# Reading the interface between a minibinder and VacJ

The target is VacJ from Brumimicrobium, possibly a single domain of it: MNEPITINRNAVLIIPKQAFFDWANSVFPEDPTNATDYSEYNTYLIAEDSFQDNAEEALENYWEFIFENELFDISTDDDDWPKDLTWELFKSFFNFHFSSIVTDLEDNPFYMEN

The starting design is a minibinder of 77 residues: MSPRKRKLMRVLAADLEEFIEKNKIGQLSEHVWILKLTEKEYKRLEMFVYKLRGGGMNISAEAVKVGEYYIVRLTIN

Predicted starting complex, target first:
């Protein structure tokens, strides 16, 4: 591929809020996590037609997976997780930042299974 | 690989080793384990596999449900 392309995906950047750090620190109080330790955030690619006027609608099919994936980065033991993962709890834990124009500057395929 | 991602992959790999030791019922080779997992444990293994593959680990899991358990052949090359 000789030139960059705009891909058929929206990007969602997930940015932890204080409630997320409070939970993480309740699980591992001797290894505190805070916003200054987060120099980067997880980004998820979602379907290009998922972006609407409403963030809730855009995340309808993805938010539970995203929630679990973010919690797993802190603790792989789901007994440590909040017992009832709800959309309202998700919104209290994370801000979401959307981008509807995503350009791939590399000409090799995306990550592939071995 | 960023320093944060590298640290995460080290933690995940260590936790997976502990998960394997807790749940293995056999080991076919240096690289292949047989695990007996509940559905909850199997979902947890799927998260390990997904994330460690994302970090470049050559890891796969093949499962058969037997009664209420998953019998899993886990391969890490």
């Amino acid at each position: 591929m000789n030139e960059p392309i705009t891909i058929n995906r929206n990007a969602v950047l997930i940015i932890p809020k204080q409630a997320f750090f409070d939970w993480a620190n309740s699980v591992f109080p001797e290894d505190p996590t805070n916003a200054t330790d987060y120099s980067e955030y997880n980004t998820y690619l979602i379907a290009e037609d998922s972006f609407q006027d409403n963030a809730e609608e855009a995340l309808e099919n993805y938010w539970e997976f995203i929630f679990e994936n973010e919690l797993f980065d802190i603790s792989t033991d789901d007994d440590d997780w909040p017992k009832d993962l709800t959309w309202e709890l998700f919104k209290s834990f994370f801000n979401f930042h959307f981008s509807s124009i995503v350009t791939d500057l590399e000409d090799n395929p995306f990550y592939m299974e071995n | 690989m960023s320093p944060r991602k590298r640290k995460l992959m080290r933690v995940l790999a260590a936790d997976l080793e502990e998960f394997i030791e807790k749940n293995k019922i056999g080991q076919l080779s240096e690289h292949v384990w047989i695990l007996k997992l509940t559905e909850k444990e199997y979902k947890r293994l799927e998260m390990f596999v997904y994330k460690l593959r994302g970090g470049g680990m050559n890891i796969s899991a093949e499962a058969v449900k037997v009664g209420e358990y998953y019998i899993v052949r886990l391969t890490i090359n």

The site on VacJ is largely acidic. A helical stretch presents Phe65 and Phe72 among Glu68, Asn69 and Asp73, followed by Thr76 and a run of aspartates, while a second patch surrounds Tyr38 and Glu40. The binder meets this surface mainly with two helices.

All structures and binding effects described here are computed predictions, not laboratory measurements. Each variant is built on the current lead, the best design so far, which at first is the starting design.

## Helix 2 and the surface around target Phe72

Binder Phe48, in helix 2, rests against the target's Phe72 and Thr76. Were the binder to carry F48L, how would it fare? It is predicted to be on par with the current lead, which stays. Leucine keeps the contact with Phe72 but gives up Thr76, suggesting that this position does not need a ring.

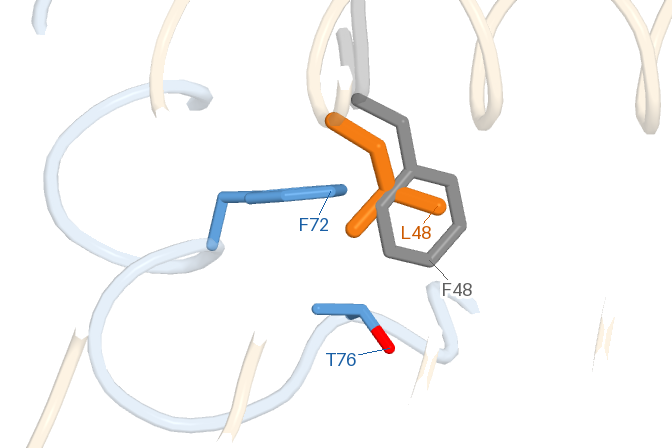
F48L beside target Phe72 and Thr76, with the old side chain in gray, the new one in orange and target residues in blue. Each close-up shows one of several predicted models, with close polar atoms joined by dashes; the text goes by what most predictions agree on, which may be fewer bonds.

Binder Leu12, in helix 1, and Lys51, in helix 2, both touch target Phe72. The lysine also forms a hydrogen bond to target Asn69 and a salt bridge to Asp73. Does L12Q/K51L affect binding? It seems to: predicted binding weakens, and the pair is dropped. Both new residues still reach Phe72, but the lysine's polar links are gone. This variant alone cannot assign the loss to either mutation.

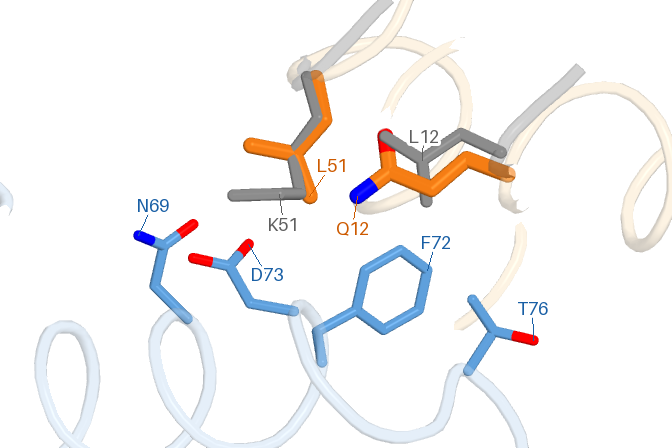
L12Q/K51L with target Asn69, Phe72, Asp73 and Thr76.

Binder Gly54, in helix 2, has no lasting contact with the target. What is the outcome of G54S? No meaningful shift is predicted, so glycine stays. Serine finds no regular partner either, which probably explains the indifference.

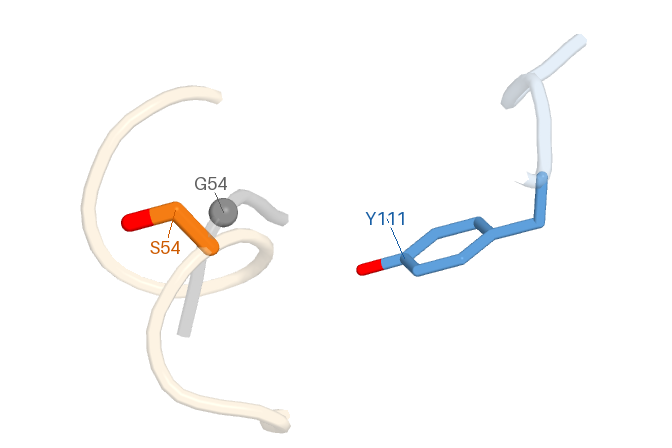
G54S shown with target Tyr111.

Would K51L alone, replacing the lysine that meets target Asn69, Phe72 and Asp73, make the design bind any differently? Yes, it is expected to bind more weakly, and it is set aside. Leucine retains only the Phe72 contact. A plausible reason is that a purely hydrocarbon side chain suits the neighboring amide and carboxylate poorly.

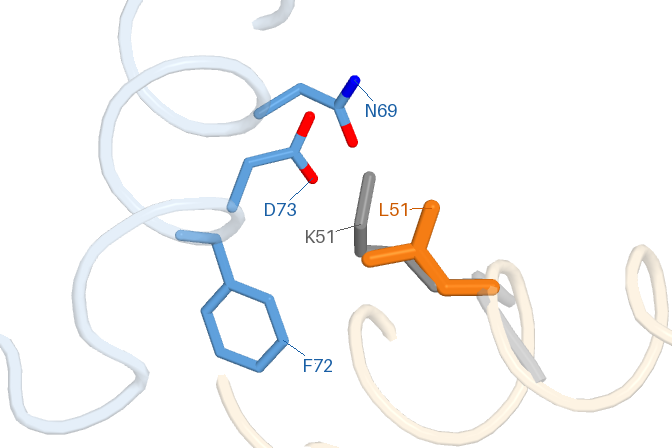
K51L with target Asn69, Phe72 and Asp73.

K51E reverses the charge of that same binder lysine, the partner of target Asp73. Does it weaken or strengthen binding? Neither: modelled binding is steady, and the current lead stands. Glutamate lies against target Phe72 with its negative charge near Asp73. The salt bridge therefore looks dispensable. Taken with the leucine result, this suggests that a long polar side chain matters more than the sign of its charge.

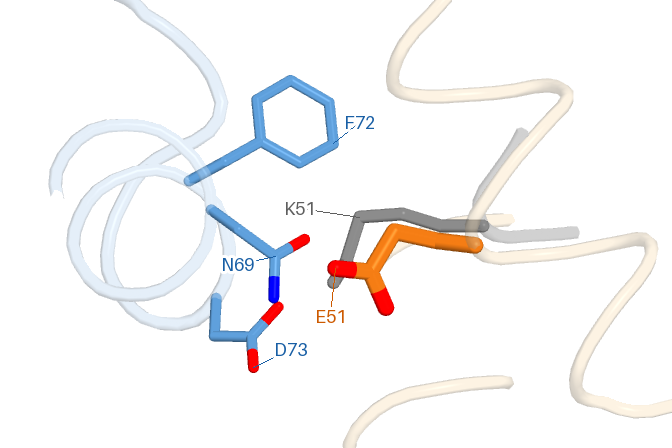
K51E with target Asn69, Phe72 and Asp73.

Does F48W, enlarging the binder ring that lies on target Phe72 and Thr76, raise binding? It doesn't; predicted binding is flat, and phenylalanine stays. Tryptophan touches the same residues. Since leucine also serves, this position appears to accept hydrophobic side chains of quite different sizes.

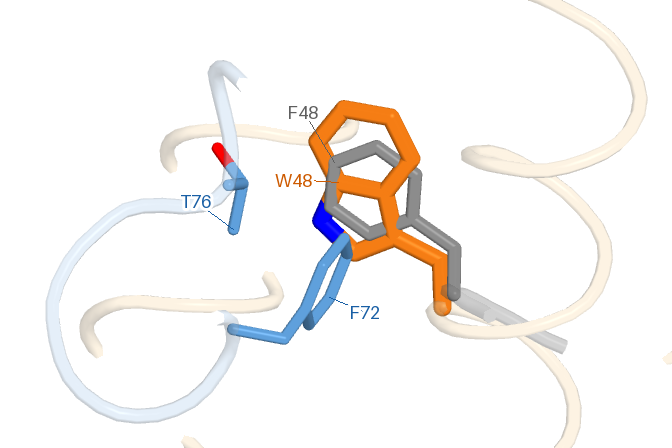
F48W with target Phe72 and Thr76.

## The start of helix 1 and the target's acidic side chains

Binder Leu8, in helix 1, sits against target Asp73. How would a binder carrying L8Y compare with the current lead? It is predicted to fare worse and is not kept. Tyrosine preserves the packing and adds a hydrogen bond to Asp73, so the contacts do not explain the decline. The larger, stiffer side chain may be hard to accommodate.

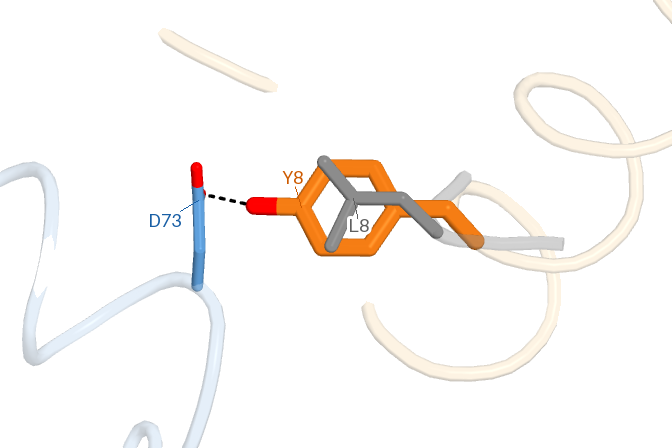
L8Y with target Asp73.

One turn earlier, binder Arg4 lies against target Tyr38 and forms a salt bridge with Glu40. Does R4Y/L8F, which also replaces the leucine on target Asp73, affect binding? Apparently so: computed binding weakens, and neither mutation is retained. Binder Tyr4 touches target Thr33 and Tyr38 with no salt bridge, while binder Phe8 meets target Phe72 and Asp73. An aromatic residue at position 8 again accompanies a decline, though losing the arginine could contribute.

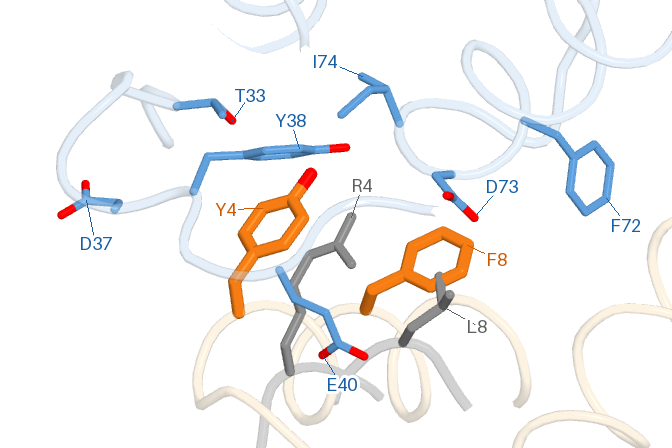
R4Y/L8F with target residues including Thr33, Tyr38, Glu40, Phe72 and Asp73.

Binder Lys5, in helix 1, has no consistent partner, and Met47, in helix 2, touches target Asn69 and Phe72. What comes of K5R/M47R? A predicted improvement, which makes this variant the current lead. Binder Arg5 forms a salt bridge with target Glu40 and a hydrogen bond with Asn42. Binder Arg47 pairs with target Glu68 while lying against Phe72 and Trp81. Arginine's reach and positive charge plausibly suit both acidic spots, but the gain cannot be divided between the mutations.

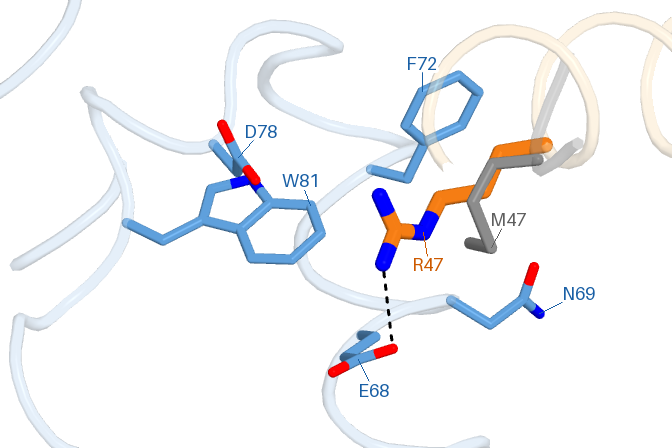
M47R with target Glu68, Asn69, Phe72, Asp78 and Trp81.

Binder Arg4 now touches target Tyr38 and donates a hydrogen bond to the backbone of Glu40. Would R4Q change how the design binds? No, essentially no difference is predicted, and arginine stays. Glutamine nestles against target Tyr38 and Glu40 and bonds to the backbone of Ser39 and Glu40. A neutral hydrogen-bonding group seems sufficient here.

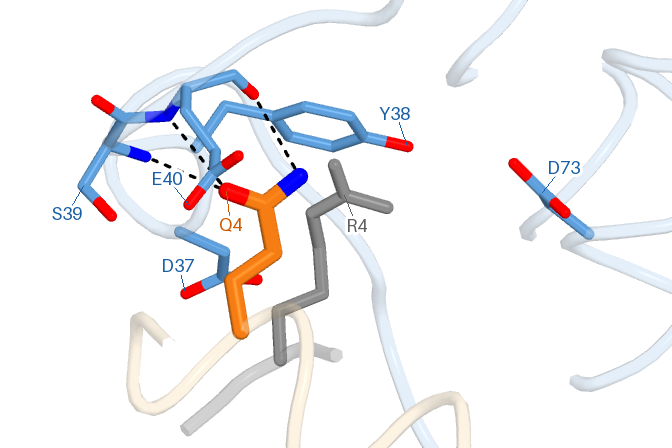
R4Q with target Asp37, Tyr38, Ser39, Glu40 and Asp73.

## Around the target's Phe65 and Phe72

Binder Tyr50, in helix 2, leans on target Phe65. Does Y50M weaken or strengthen binding? It strengthens predicted binding and joins the current lead. Methionine has the same partner, so the contacts offer no clear explanation. Its flexible, nonpolar chain may simply fit the ring more closely.

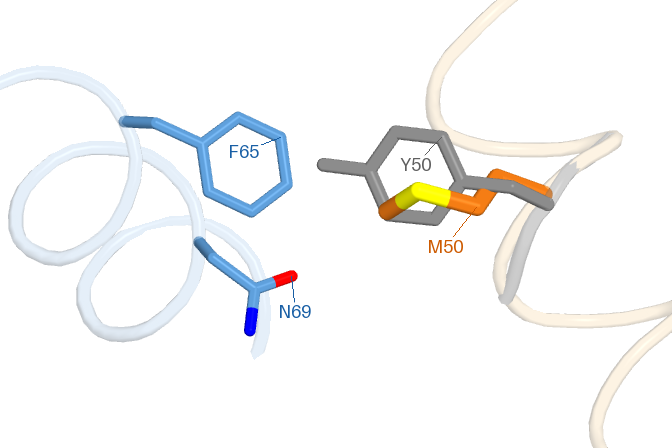
Y50M with target Phe65 and Asn69.

Binder Arg4 contacts target Asp37, Tyr38 and the Glu40 backbone, while binder Leu12 touches target Phe72. Does R4K/L12P raise binding? It doesn't; it lowers predicted binding sharply and is discarded. The binder shifts on the target, leaving its Lys4 without a stable partner and its Pro12 just grazing target Thr76. Binder Arg5 loses hydrogen bonds to target Tyr41 and Asn42, and binder Lys7 trades target Asp31 for Glu40. Proline lacks the backbone hydrogen that a helix relies on and may distort helix 1, although its effect is not isolated.

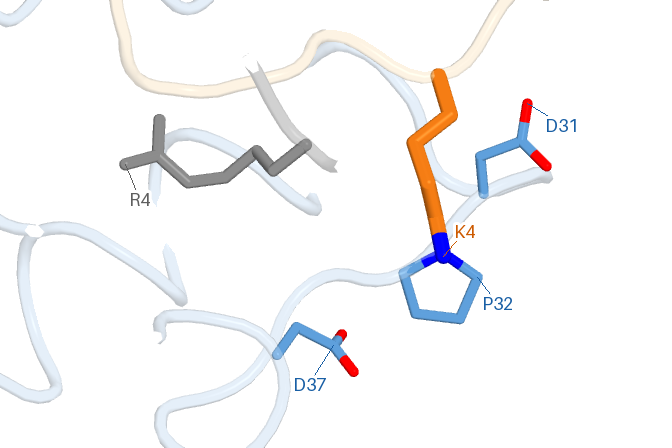
R4K with target Asp31, Pro32 and Asp37, the old binder superimposed on the new pose.

With binder Leu12 touching only target Phe72, how would L12F fare against the current lead? It is predicted to do better and is carried forward. Phenylalanine spans target Phe72, Asp73 and Thr76. That broader packing probably accounts for the gain, which comes even though binder Arg4 loses its bond to the target's Glu40 backbone.

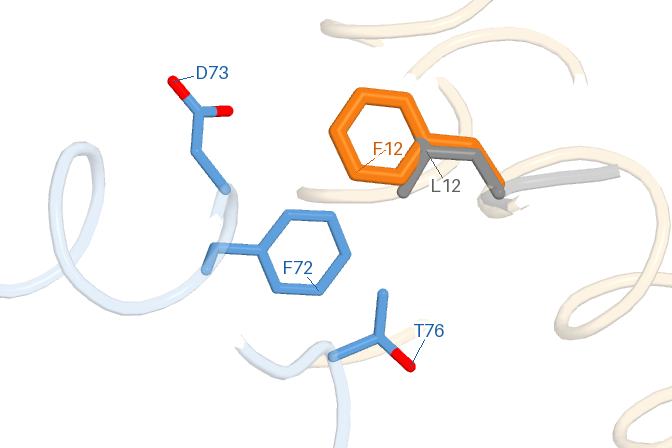
L12F with target Phe72, Asp73 and Thr76.

## Polar contacts at target Thr76 and Glu68

Binder Asp15, in helix 1, rests on target Thr76 and forms a hydrogen bond with it. Does D15G affect binding? It appears to: modelled binding weakens, so aspartate stays. Glycine scarcely reaches Thr76, and binder Arg5 also loses its links to target Glu40 and Asn42. Both the missing hydrogen bond and glycine's tendency to loosen helices may be responsible.

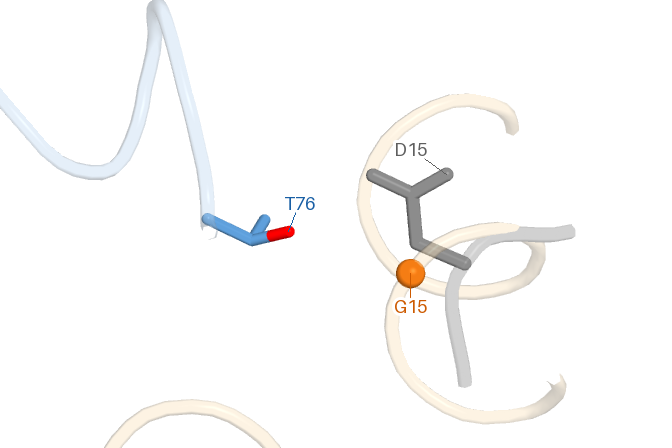
D15G with target Thr76.

Binder Arg47 pairs with target Glu68 and lies along Phe72 and Trp81. What is the binding outcome of R47L? A predicted reduction, and arginine is retained. Leucine holds only Phe72, and binder Arg44 loses a hydrogen bond to target Thr76. The position seems to reward a side chain that can meet the aromatic surface and reach the nearby carboxylate together.

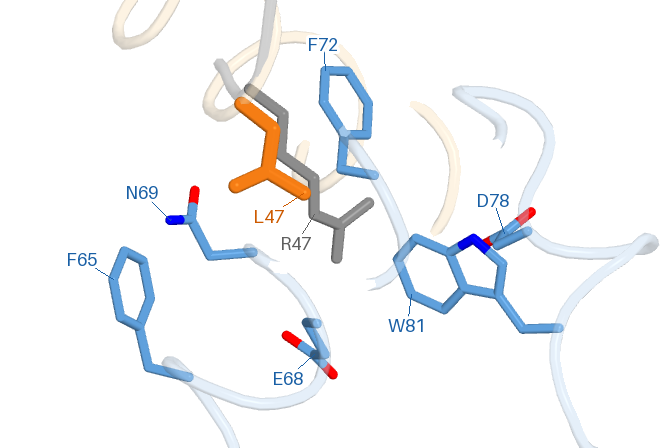
R47L with target Phe65, Glu68, Asn69, Phe72, Asp78 and Trp81.

Binder Arg4 now touches target Asp37 and bonds to Tyr38, while binder Asp15 bonds to target Thr76. Would R4L/D15S make the design bind any differently? Yes, weaker binding is expected, and the current lead is unchanged. Leucine still touches Tyr38 and serine still touches Thr76, but neither forms a hydrogen bond. Those losses may explain the decline, though each mutation's share is unknown.

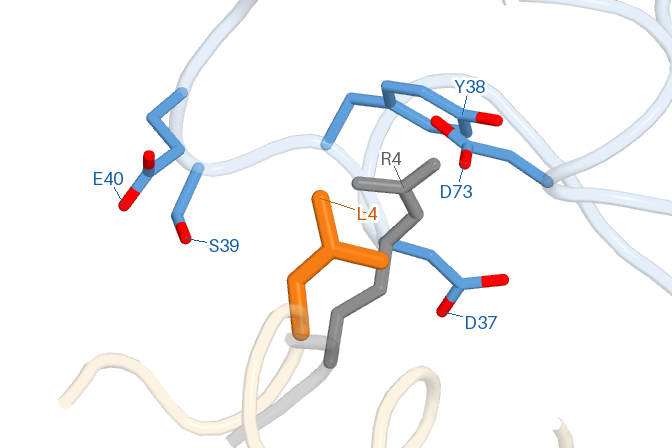
R4L with target Asp37, Tyr38, Ser39, Glu40 and Asp73.

## The interface as a whole

The best design carries K5R/L12F/M47R/Y50M. It is predicted to bind far better than the starting design, and its interface is modelled with confidence.

Its sequence is: MSPRRRKLMRVFAADLEEFIEKNKIGQLSEHVWILKLTEKEYKRLERFVMKLRGGGMNISAEAVKVGEYYIVRLTIN

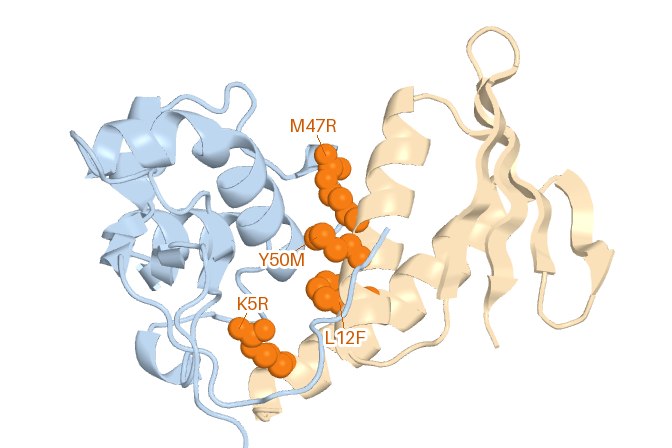
The final complex, with the target in pale blue, the binder in pale orange and side chains that differ from the start as orange spheres.

The predictions favor a binder that surrounds target Phe72 with close packing and meets the acidic surroundings with polar side chains. At the center, they prefer phenylalanine to leucine at binder position 12 and accept leucine, phenylalanine or tryptophan at 48. Against target Phe65, they prefer methionine to tyrosine at binder position 50.

Around that center, they favor binder Arg47 for target Glu68 and Trp81, and binder Asp15 for target Thr76. Binder Arg5 engages target Glu40 and Asn42, though its separate value is untested. Binder position 51 accepts lysine or glutamate, and position 4 accepts arginine or glutamine.

The predictions argue against leucine at binder positions 47 and 51, glycine at 15, tyrosine and perhaps other aromatics at 8, and probably proline within helix 1.